Scientist: The target is a pectinesterase inhibitor domain-containing protein from Malus domestica; the sequence may be one domain of it.

Target: MPRAIIRFQHTPPPPLQSDVRTARALNSCVELFQYAVDCFHNALAFMDQLGTPGTPSFHDQIWKTNVQLTAAGTNAQTCQESFDIVKDGPLKTEVSNRVDDLSKLAGNALSLLVKIG

Starting antibody Fv, each chain numbered sequentially: VH: QVQLPESGPRLVKPSETLSLTCSVSGESIITYDSIWTWIRQHPGKGLEWIGNIHPVARPEYSPSLKTRLTISIDTSKNQFYLRLNSATAADTAVYYCARLRVRAAGRSEPFYWIDVWGQGTTVTVSS VL: DIVMTQSPLSLPVTPGEPASISCRSSQSLVNSDGLNLLDWYLQKPGQSPQLLIYLASKRFSGVPDRFSGSGSGTYFTLKISRVEAEDVGVYYCMQTRQLPYTFGQGTKVEIK

Co-folded model of the target and the binder:
């Protein structure tokens, strides 16, 4: 579950002589991805606090969990979109891979929620 | 590409139940960022939101139809359904299924827009 | 319910000229994040509606840049900088600020 956090936190900062546009896109994307990871942790916390299936509070908690999964995906996609103006290369590929990893984790969490509910 | 074909009877008698199926093609109906939606369009008139459903949320219904309306989902068939009881001539319309894209920026409230529409199916309620 | 009012309801146009459609809501469409939850759709003759503009001003993928949206709060505008023959049809605004979601009555754009 937190694999995306560890990989993103270990990404080198942009002082690797990248151009100004690449550096700004990476800085923006680091913030968005950290926020996406926070949303994912909130989703996990809601899942740990789920009550009895079939109760109104259970259904509300399931939807709140899904909102956090959606927020994680939205922020990750915004990070990827900030790289649209950056030339193809290893950094852009790594950003896409981390965004894809987070999206897959969010989908897996939703599949689990459907089974629980 | 995601497609949302509608199917069901084109002619419904008054007082009977209008039943439609939307078959989701090109993606799983189980996704965190899609809400599945019914919209209708009366002859020569505008569009009316009917209701929506998500695999992990209760359906939401237009207040004007709520007492007669059931929207349901079958995730194993990748389909969602519209059931409108006690049909009248006022229910004659083109019925669309649609995908309501969900976005959220963290703890903020989610926001939405429709980004995919089905082709529409005409339902006539007449004796 | 939020009432959505479009003007004009009928808009005959000459190809190559600009067109403008307004949409007014009975309540603010601004959410807690400052986003305007107003979308524009085009229904071409014999077709399903298609998304043009979302969040008042964002152009959907594949939509030509002659389409632009603007506005905030309760008043919104869709502009077509140079109308083309393929742009004919009925234009709808829609709000998703609160349930029930509601549409404007539509603006029929047709060639003079």
């Amino acid at each position: 579950m937190p694999r995306a956090i560890i990989r993103f936190q270990h990404t080198p900062p942009p002082p690797l002589q990248s151009d100004v546009r690449t550096a700004r896109a990476l800085n923006s994307c680091v913030e968005l991805f950290q926020y996406a990871v926070d949303c994912f942790h909130n989703a996990l916390a809601f899942m740990d606090q789920l009550g009895t299936p079939g109760t109104p509070s259970f259904h509300d908690q399931i939807w709140k969990t899904n909102v956090q999964l959606t927020a994680a995906g939205t922020n990750a996609q915004t990070c990827q979109e900030s790289f649209d103006i950056v030339k193809d290369g290893p950094l852009k590929t790594e950003v896409s891979n981390r965004v894809d990893d987070l999206s897959k984790l969010a989908g897996n969490a939703l599949s689990l929620l459907v089974k629980i509910g | 590409q995601v497609q949302l074909p509608e199917s069901g009877p084109r002619l419904v008698k008054p007082s009977e139940t209008l039943s439609l199926t939307c078959s989701v093609s090109g993606e799983s109906i189980i996704t965190y960022d899609s809400i599945w939606t019914w919209i209708r369009q009366h002859p020569g008139k505008g569009l009316e939101w009917i209701g929506n459903i998500h695999p992990v949320a209760r359906p939401e219904y237009s207040p004007s139809l709520k007492t007669r309306l059931t929207i349901s989902i079958d995730t194993s068939k990748n389909q969602f359904y519209l059931r409108l009881n006690s049909a009248t001539a006022a229910d004659t319309a083109v019925y669309y299924c649609a995908r309501l894209r969900v976005r959220a920026a963290g703890r903020s409230e989610p926001f939405y827009w429709i980004d995919v529409w089905g082709q529409g199916t005409t339902v006539t309620v007449s004796s | 319910d939020i009432v959505m009012t479009q003007s004009p309801l009928s808009l005959p146009v000459t190809p190559g000229e600009p067109a403008s459609i307004s949409c007014r809501s009975s309540q603010s469409l601004v959410n807690s994040d400052g986003l305007n939850l107003l979308d524009w759709y085009l229904q071409k003759p014999g077709q399903s509606p298609q998304l043009l503009i979302y969040l008042a001003s964002k152009r959907f993928s594949g939509v030509p840049d002659r389409f632009s949206g603007s506005g905030s709060g309760t008043y919104f505008t869709l502009k077509i900088s140079r109308v083309e023959a393929e742009d004919v049809g009925v234009y709808y605004c829609m709000q998703t600020r609160q349930l029930p979601y509601t549409f404007g009555q539509g603006t029929k754009v047709e060639i003079k």

The structures here are computed models, and every effect on binding is a prediction drawn from them, not a measurement.

Scientist: The first candidate puts leucine in place of Arg103 in CDR-H3 of VH. In the baseline, meaning the best design so far, that arginine rests against the target's Thr74. Is the leucine variant predicted to strengthen or weaken binding?

Colleague: Predicted to weaken it. Leu103 still rests against the target's Thr74, so that contact alone doesn't account for the drop. Leucine has no charge, and losing arginine's positive charge may be the cost. The baseline stays as it was.

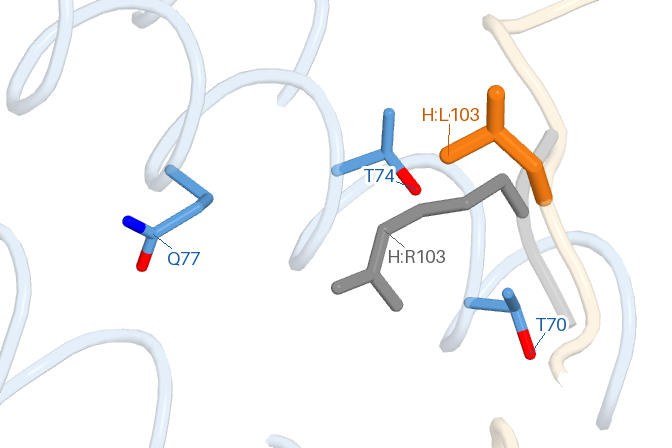
VH Arg103 (gray) and the leucine that replaces it (orange), near target residues Thr70, Thr74 and Gln77 (blue). Each close-up shows one of several predicted models, with close polar atoms joined by dashes; some don't hold up in repeat predictions, and the text doesn't count them.

Scientist: Next, glutamate in place of Asp33 in CDR-H1 of VH. The aspartate only grazes the target's Thr70. Does the swap improve or worsen binding?

Colleague: It worsens it, according to the prediction. Glu33 no longer keeps even that light touch on Thr70. The charge is unchanged and the side chain is one carbon longer, so size is the likelier problem. The baseline is unchanged.

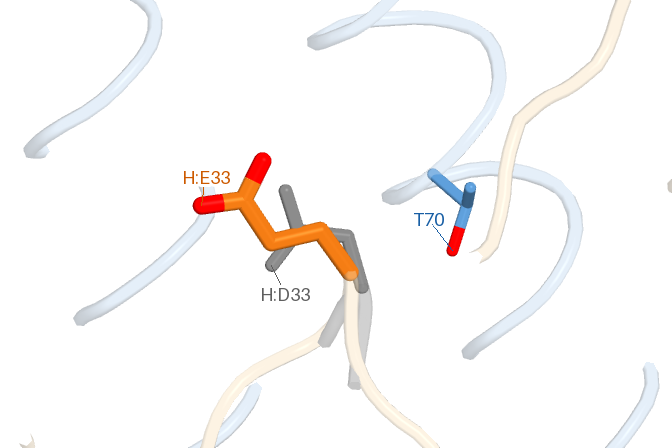
Glutamate in place of VH Asp33, with the target's Thr70.

Scientist: Then phenylalanine in place of Tyr32, also in CDR-H1 of VH. The tyrosine sits against the target's Leu69, Thr70, Gly73 and Ala106, and its backbone hydrogen-bonds to Asn66 and Thr70. With phenylalanine there, is binding tightened or loosened?

Colleague: Loosened, by the look of the model. Phe32 keeps the backbone bond to the target's Thr70 but not the one to Asn66. It loses Leu69 and picks up Thr74 and Ser103, while VH Arg58 lets go of the target's His59. The ring is still there, so the missing hydroxyl probably matters in this polar neighborhood. The tyrosine stays in the baseline.

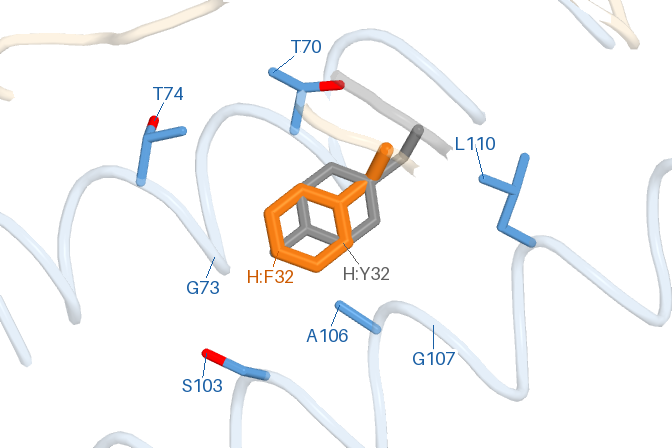
Phenylalanine in place of VH Tyr32, among target residues Thr70, Gly73, Thr74, Ser103, Ala106, Gly107 and Leu110.

Scientist: Now CDR-H2 of VH: isoleucine in place of Val56. The valine nestles among the target's Ile62, Asn66, Leu110, Leu113 and Val114. Gain, loss or neutral for binding?

Colleague: A loss, and a large one in the prediction. Ile56 meets the same five target residues, so the list of contacts doesn't explain it. Isoleucine is just as greasy but one carbon bigger, and my inference is that the spot is too snug for it. Valine remains in the baseline.

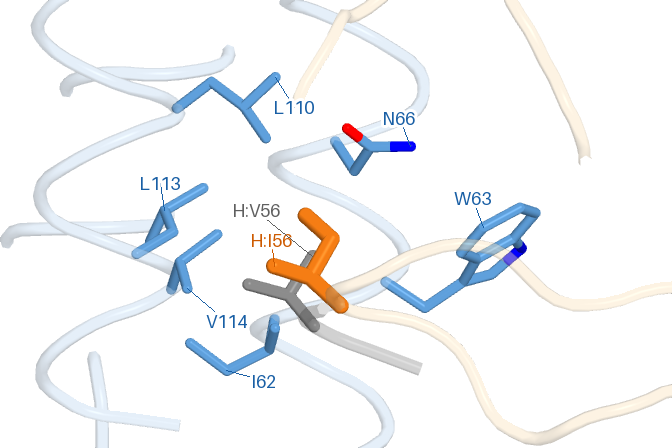
Isoleucine in place of VH Val56, with the target's Ile62, Trp63, Asn66, Leu110, Leu113 and Val114.

Scientist: Back in CDR-H3 of VH, lysine in place of Gly106. The glycine has only faint contact with the target's Tyr35, Cys39, Gln68, Ala71 and Asn75. Does the swap look likely to improve, impair or maintain binding?

Colleague: It likely maintains it; the prediction puts it about level with the baseline. Lys106 lies against the target's Tyr35, a contact that seems to add little. The glycine is kept.

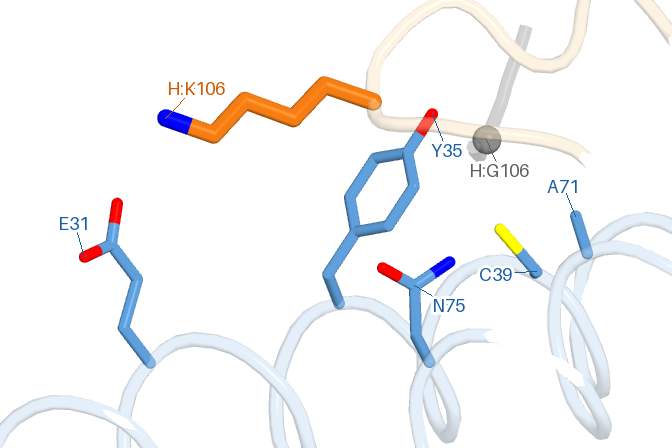
Lysine in place of VH Gly106, near target residues Glu31, Tyr35, Cys39, Ala71 and Asn75.

Scientist: Two residues earlier in the same VH loop, valine in place of Ala104. The alanine touches the target's Ala71, and its backbone hydrogen-bonds to Thr74. After this swap, does binding go down?

Colleague: No, predicted binding stays level. Val104 keeps both of those interactions and also reaches the target's Thr70. The slightly larger greasy side chain is apparently tolerated without paying off. Alanine stays in the baseline.

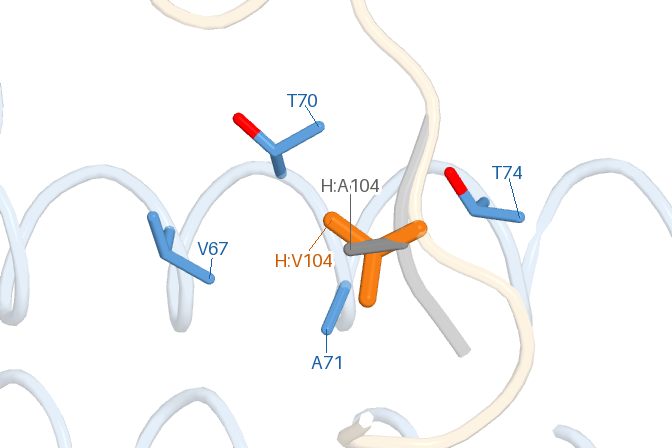
Valine in place of VH Ala104, with the target's Val67, Thr70, Ala71 and Thr74.

Scientist: And leucine in place of that same Ala104, with the same starting contacts to the target's Ala71 and Thr74? Is it predicted to strengthen or weaken binding?

Colleague: Predicted to weaken it. Leu104 still touches the target's Ala71, but its backbone bond to Thr74 is gone. Elsewhere, VH Gly106 gains a backbone bond to the target's Asn75, Tyr32 loses its backbone bond to Asn66, and Arg58 leaves His59. Valine keeps the Thr74 bond and holds level, so losing that bond is a plausible reason. The baseline doesn't move.

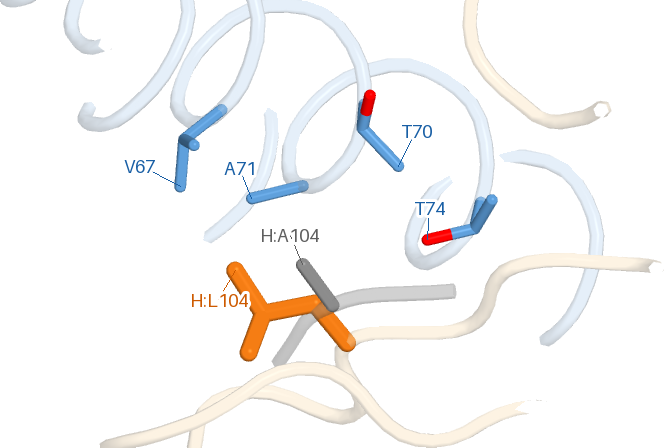
Leucine in place of VH Ala104, with the target's Val67, Thr70, Ala71 and Thr74.

Scientist: The next candidate has asparagine in place of Asp33 in CDR-H1 of VH, the residue that just brushes the target's Thr70. Better or worse binding?

Colleague: Much worse, as predicted. Asn33 brushes Thr70 just as the aspartate does, so the contacts give no explanation. Asparagine is close to aspartate in size but carries no charge, which suggests the negative charge counts. Since glutamate also does worse, charge alone doesn't seem to be enough. Asp33 stays.

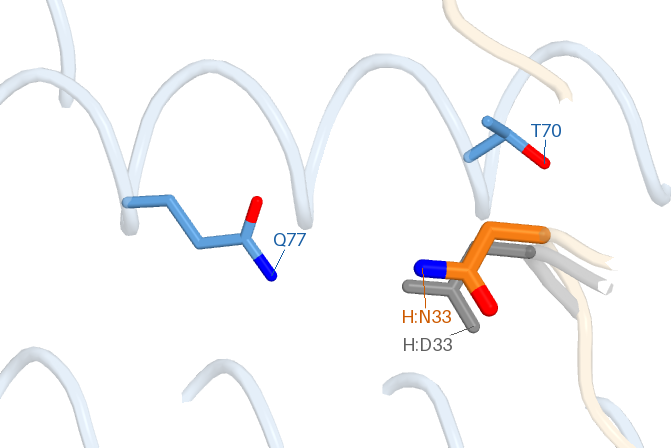
Asparagine in place of VH Asp33, with the target's Thr70 and Gln77.

Scientist: Still in CDR-H1 of VH, tyrosine in place of Ile30. The isoleucine sits against the target's Leu110 and Val114. Is binding tightened or loosened?

Colleague: Loosened, and by a lot, in the prediction. The model can't settle on a reliable placement for this variant, so there are no new contacts to trust. Tyrosine is bulkier and more polar than isoleucine, perhaps a poor match for two greasy target residues. Ile30 is retained.

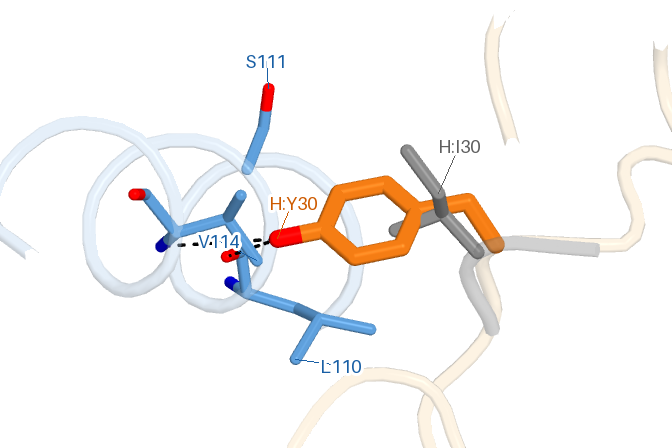
Tyrosine in place of VH Ile30, near the target's Leu110, Ser111 and Val114.

Scientist: In CDR-H3 of VH, isoleucine in place of Val102, which leans on the target's Thr70. Gain, loss or neutral?

Colleague: Neutral, as far as the prediction goes. Ile102 leans on Thr70 as well. The two side chains are alike in character, and the extra carbon seems to make no difference here. The baseline keeps its valine.

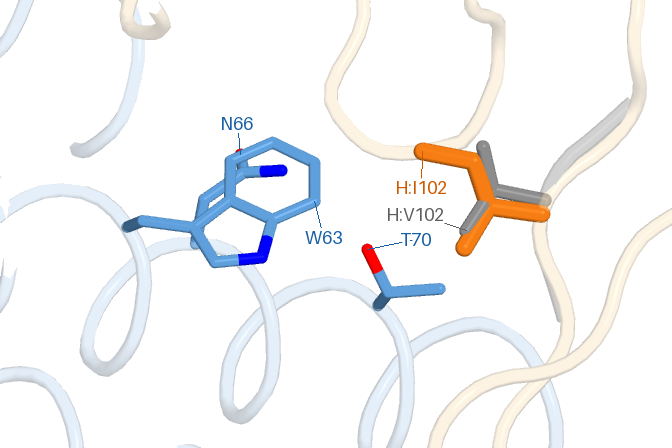
Isoleucine in place of VH Val102, near target residues Trp63, Asn66 and Thr70.

Scientist: Position 104 of VH once more, now with tyrosine in place of the alanine that touches the target's Ala71 and bonds through its backbone to Thr74. Would you expect improved, impaired or maintained binding?

Colleague: Improved, and by a wide margin in the prediction. Tyr104 keeps the Ala71 contact and the backbone bond to Thr74, and adds Thr70. Around it, VH Arg103 forms a salt bridge with the target's Glu81, and Tyr32 gains Thr74 and a hydrogen bond to Gln77. Tyr32's backbone bond to Asn66 and Arg58's contact with His59 are lost. A large aromatic side chain probably covers more of the target here than alanine can. This candidate becomes the baseline, so tyrosine at 104 is carried forward.

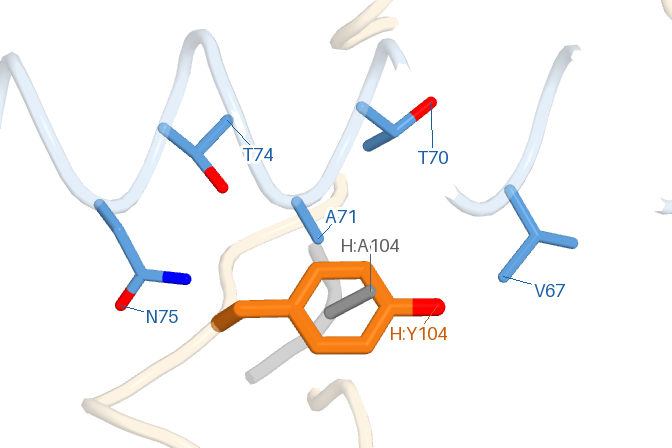
Tyrosine in place of VH Ala104, with the target's Val67, Thr70, Ala71, Thr74 and Asn75.

Scientist: On that new baseline, glutamate in place of Tyr32 in CDR-H1 of VH. The tyrosine now touches the target's Leu69, Thr70, Gly73, Thr74, Ala106 and Gly107, hydrogen-bonds to Gln77 and Ser103, and has its backbone bond to Thr70. Does binding go down after this swap?

Colleague: Yes, far down in the prediction. Glu32 keeps the backbone bond to the target's Thr70 and touches only Leu69 and Thr70. Glutamate lacks the aromatic ring and brings a negative charge, and either could be behind the loss. Tyr32 stays in the baseline.

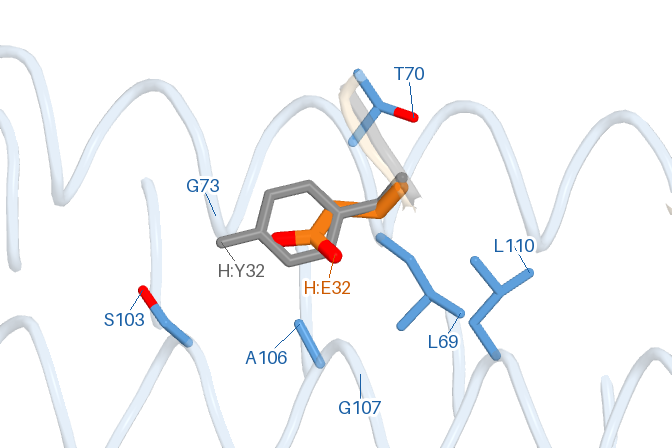
Glutamate in place of VH Tyr32, with the target's Leu69, Thr70, Gly73, Ser103, Ala106, Gly107 and Leu110.

Scientist: Next to it, serine in place of Thr31 of VH, which makes only slight contact with the target's Leu110. Stronger or weaker binding?

Colleague: Neither; predicted binding stays about the same. Ser31 has the same slight contact with Leu110. Both side chains are small and carry a hydroxyl, so little probably changes. The threonine is kept.

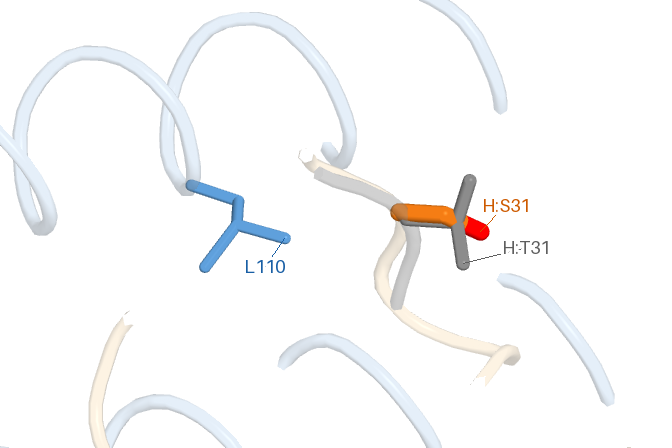
Serine in place of VH Thr31, near the target's Leu110.

Scientist: Alanine in place of Ile35, at the end of CDR-H1 in VH. In the starting design the isoleucine met the target's Trp63, but in the current baseline it has no lasting contact with the target. Does the swap improve or worsen binding?

Colleague: It improves it, by a clear step in the prediction. Ala35 doesn't contact the target either. Nearby, VH Arg58 now lies against the target's Trp63, while Ala57 leaves Trp63 and Val56 leaves Leu110 and Val114. Those shifts don't add up to an explanation; a smaller side chain may let the loops around it settle differently. The baseline now carries Ala35 along with Tyr104.

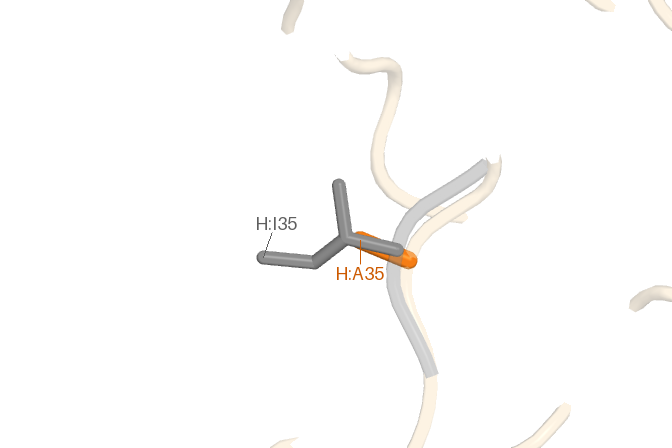
Alanine in place of VH Ile35, with no target residue close enough to be drawn.

Scientist: From there, alanine in place of Pro55 in CDR-H2 of VH. The proline has a marginal contact with the target's Val114. Is binding tightened or loosened?

Colleague: Seemingly neither, in the prediction. Ala55 lightly meets the target's Leu110 as well as Val114, and VH Arg107 gains a backbone bond to Tyr35. The side chain is at the margin of the contact, which probably explains the small effect. Pro55 stays.

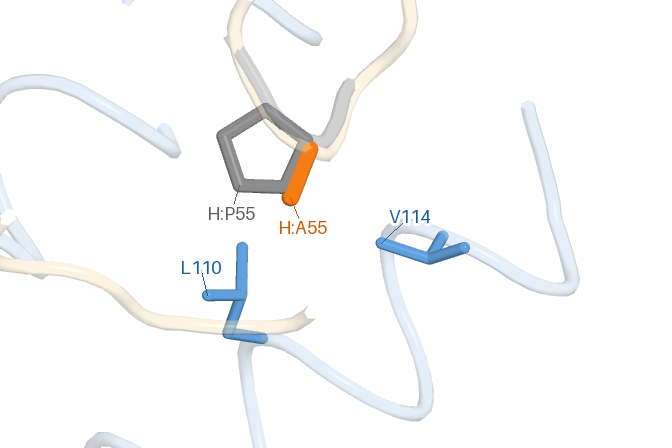
Alanine in place of VH Pro55, with the target's Leu110 and Val114.

Scientist: Alanine in place of Gly106 in CDR-H3 of VH, then. The glycine's backbone now hydrogen-bonds to the target's Asn75. Gain, loss or neutral?

Colleague: Neutral, by prediction. Ala106 gives up that bond for light contact with the target's Leu32, Tyr35 and Asn75. Meanwhile VH Arg103 hydrogen-bonds to the target's Thr78, and Tyr104 reaches Val67. Gains and losses may roughly cancel. The baseline keeps glycine.

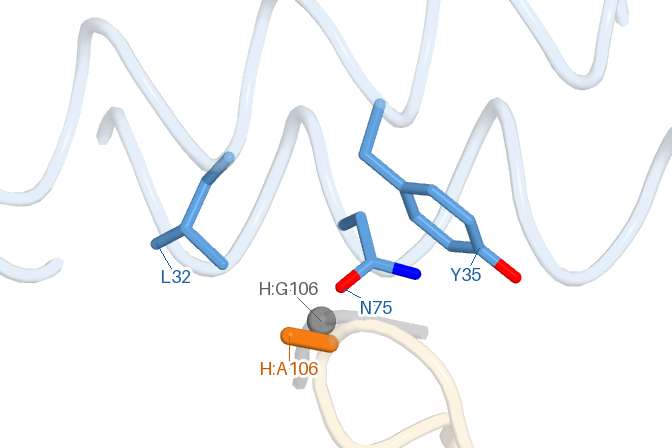
Alanine in place of VH Gly106, with the target's Leu32, Tyr35 and Asn75.

Scientist: And isoleucine in place of Arg58 in CDR-H2 of VH, where the arginine lies against the target's Trp63? Improved, impaired or maintained?

Colleague: Likely maintained; the prediction shows no real difference. Ile58 still lies against Trp63 and adds His59. A greasy side chain apparently serves as well as a charged one beside that tryptophan. Arg58 is kept.

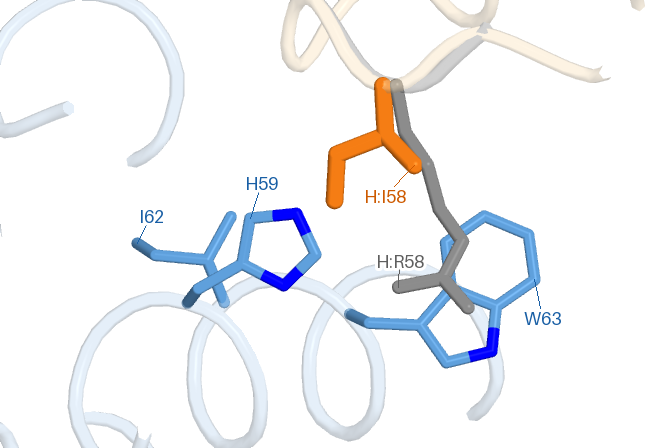
Isoleucine in place of VH Arg58, with the target's His59, Ile62 and Trp63.

Scientist: Which design comes out best overall?

Colleague: The one with two swaps in VH, tyrosine in place of Ala104 and alanine in place of Ile35. It is predicted to bind far better than the starting design, and VL is unchanged.

Best design: VH: QVQLPESGPRLVKPSETLSLTCSVSGESIITYDSAWTWIRQHPGKGLEWIGNIHPVARPEYSPSLKTRLTISIDTSKNQFYLRLNSATAADTAVYYCARLRVRYAGRSEPFYWIDVWGQGTTVTVSS VL: DIVMTQSPLSLPVTPGEPASISCRSSQSLVNSDGLNLLDWYLQKPGQSPQLLIYLASKRFSGVPDRFSGSGSGTYFTLKISRVEAEDVGVYYCMQTRQLPYTFGQGTKVEIK

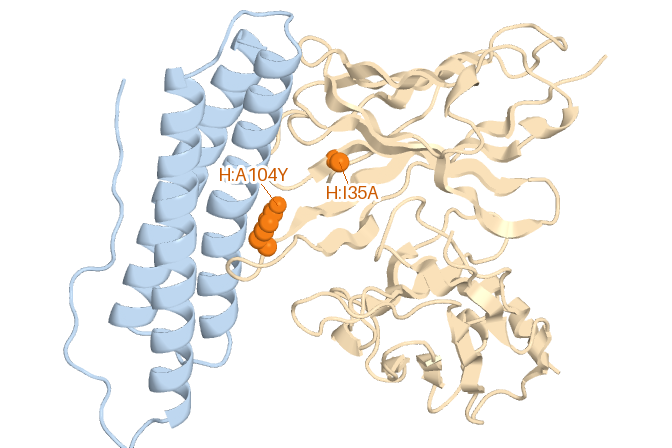
The whole final complex, target pale blue and binder pale orange, with the side chains that differ from the start as orange spheres.

Scientist: So what does this target want from a binder?

Colleague: The predictions favor a VH that lies across its helices. At 104, they favor a large aromatic: tyrosine does far better than alanine, valine only holds level, and leucine, which loses the backbone bond to the target's Thr74, does worse. At 32, they favor tyrosine with both ring and hydroxyl, since phenylalanine is worse and glutamate far worse.

Scientist: And the greasy and charged positions?

Colleague: Near the target's Leu110 and Val114, they favor isoleucine at 30 over tyrosine, and valine at 56 over the slightly larger isoleucine. At 33 they favor aspartate, as neither glutamate nor asparagine replaces it well. At 103 they favor arginine over leucine, though leucine was tried only before Tyr104 came in. Alanine at 35 helps without touching the target, for reasons the contacts leave open, and it was tried only alongside Tyr104.

Scientist: Where is there freedom?

Colleague: At 31, 55, 58, 102 and 106 of VH, where the swaps tried make little predicted difference. What the predictions warn against is extra bulk at 56, lost charge at 33, and a negative charge in place of the tyrosine at 32.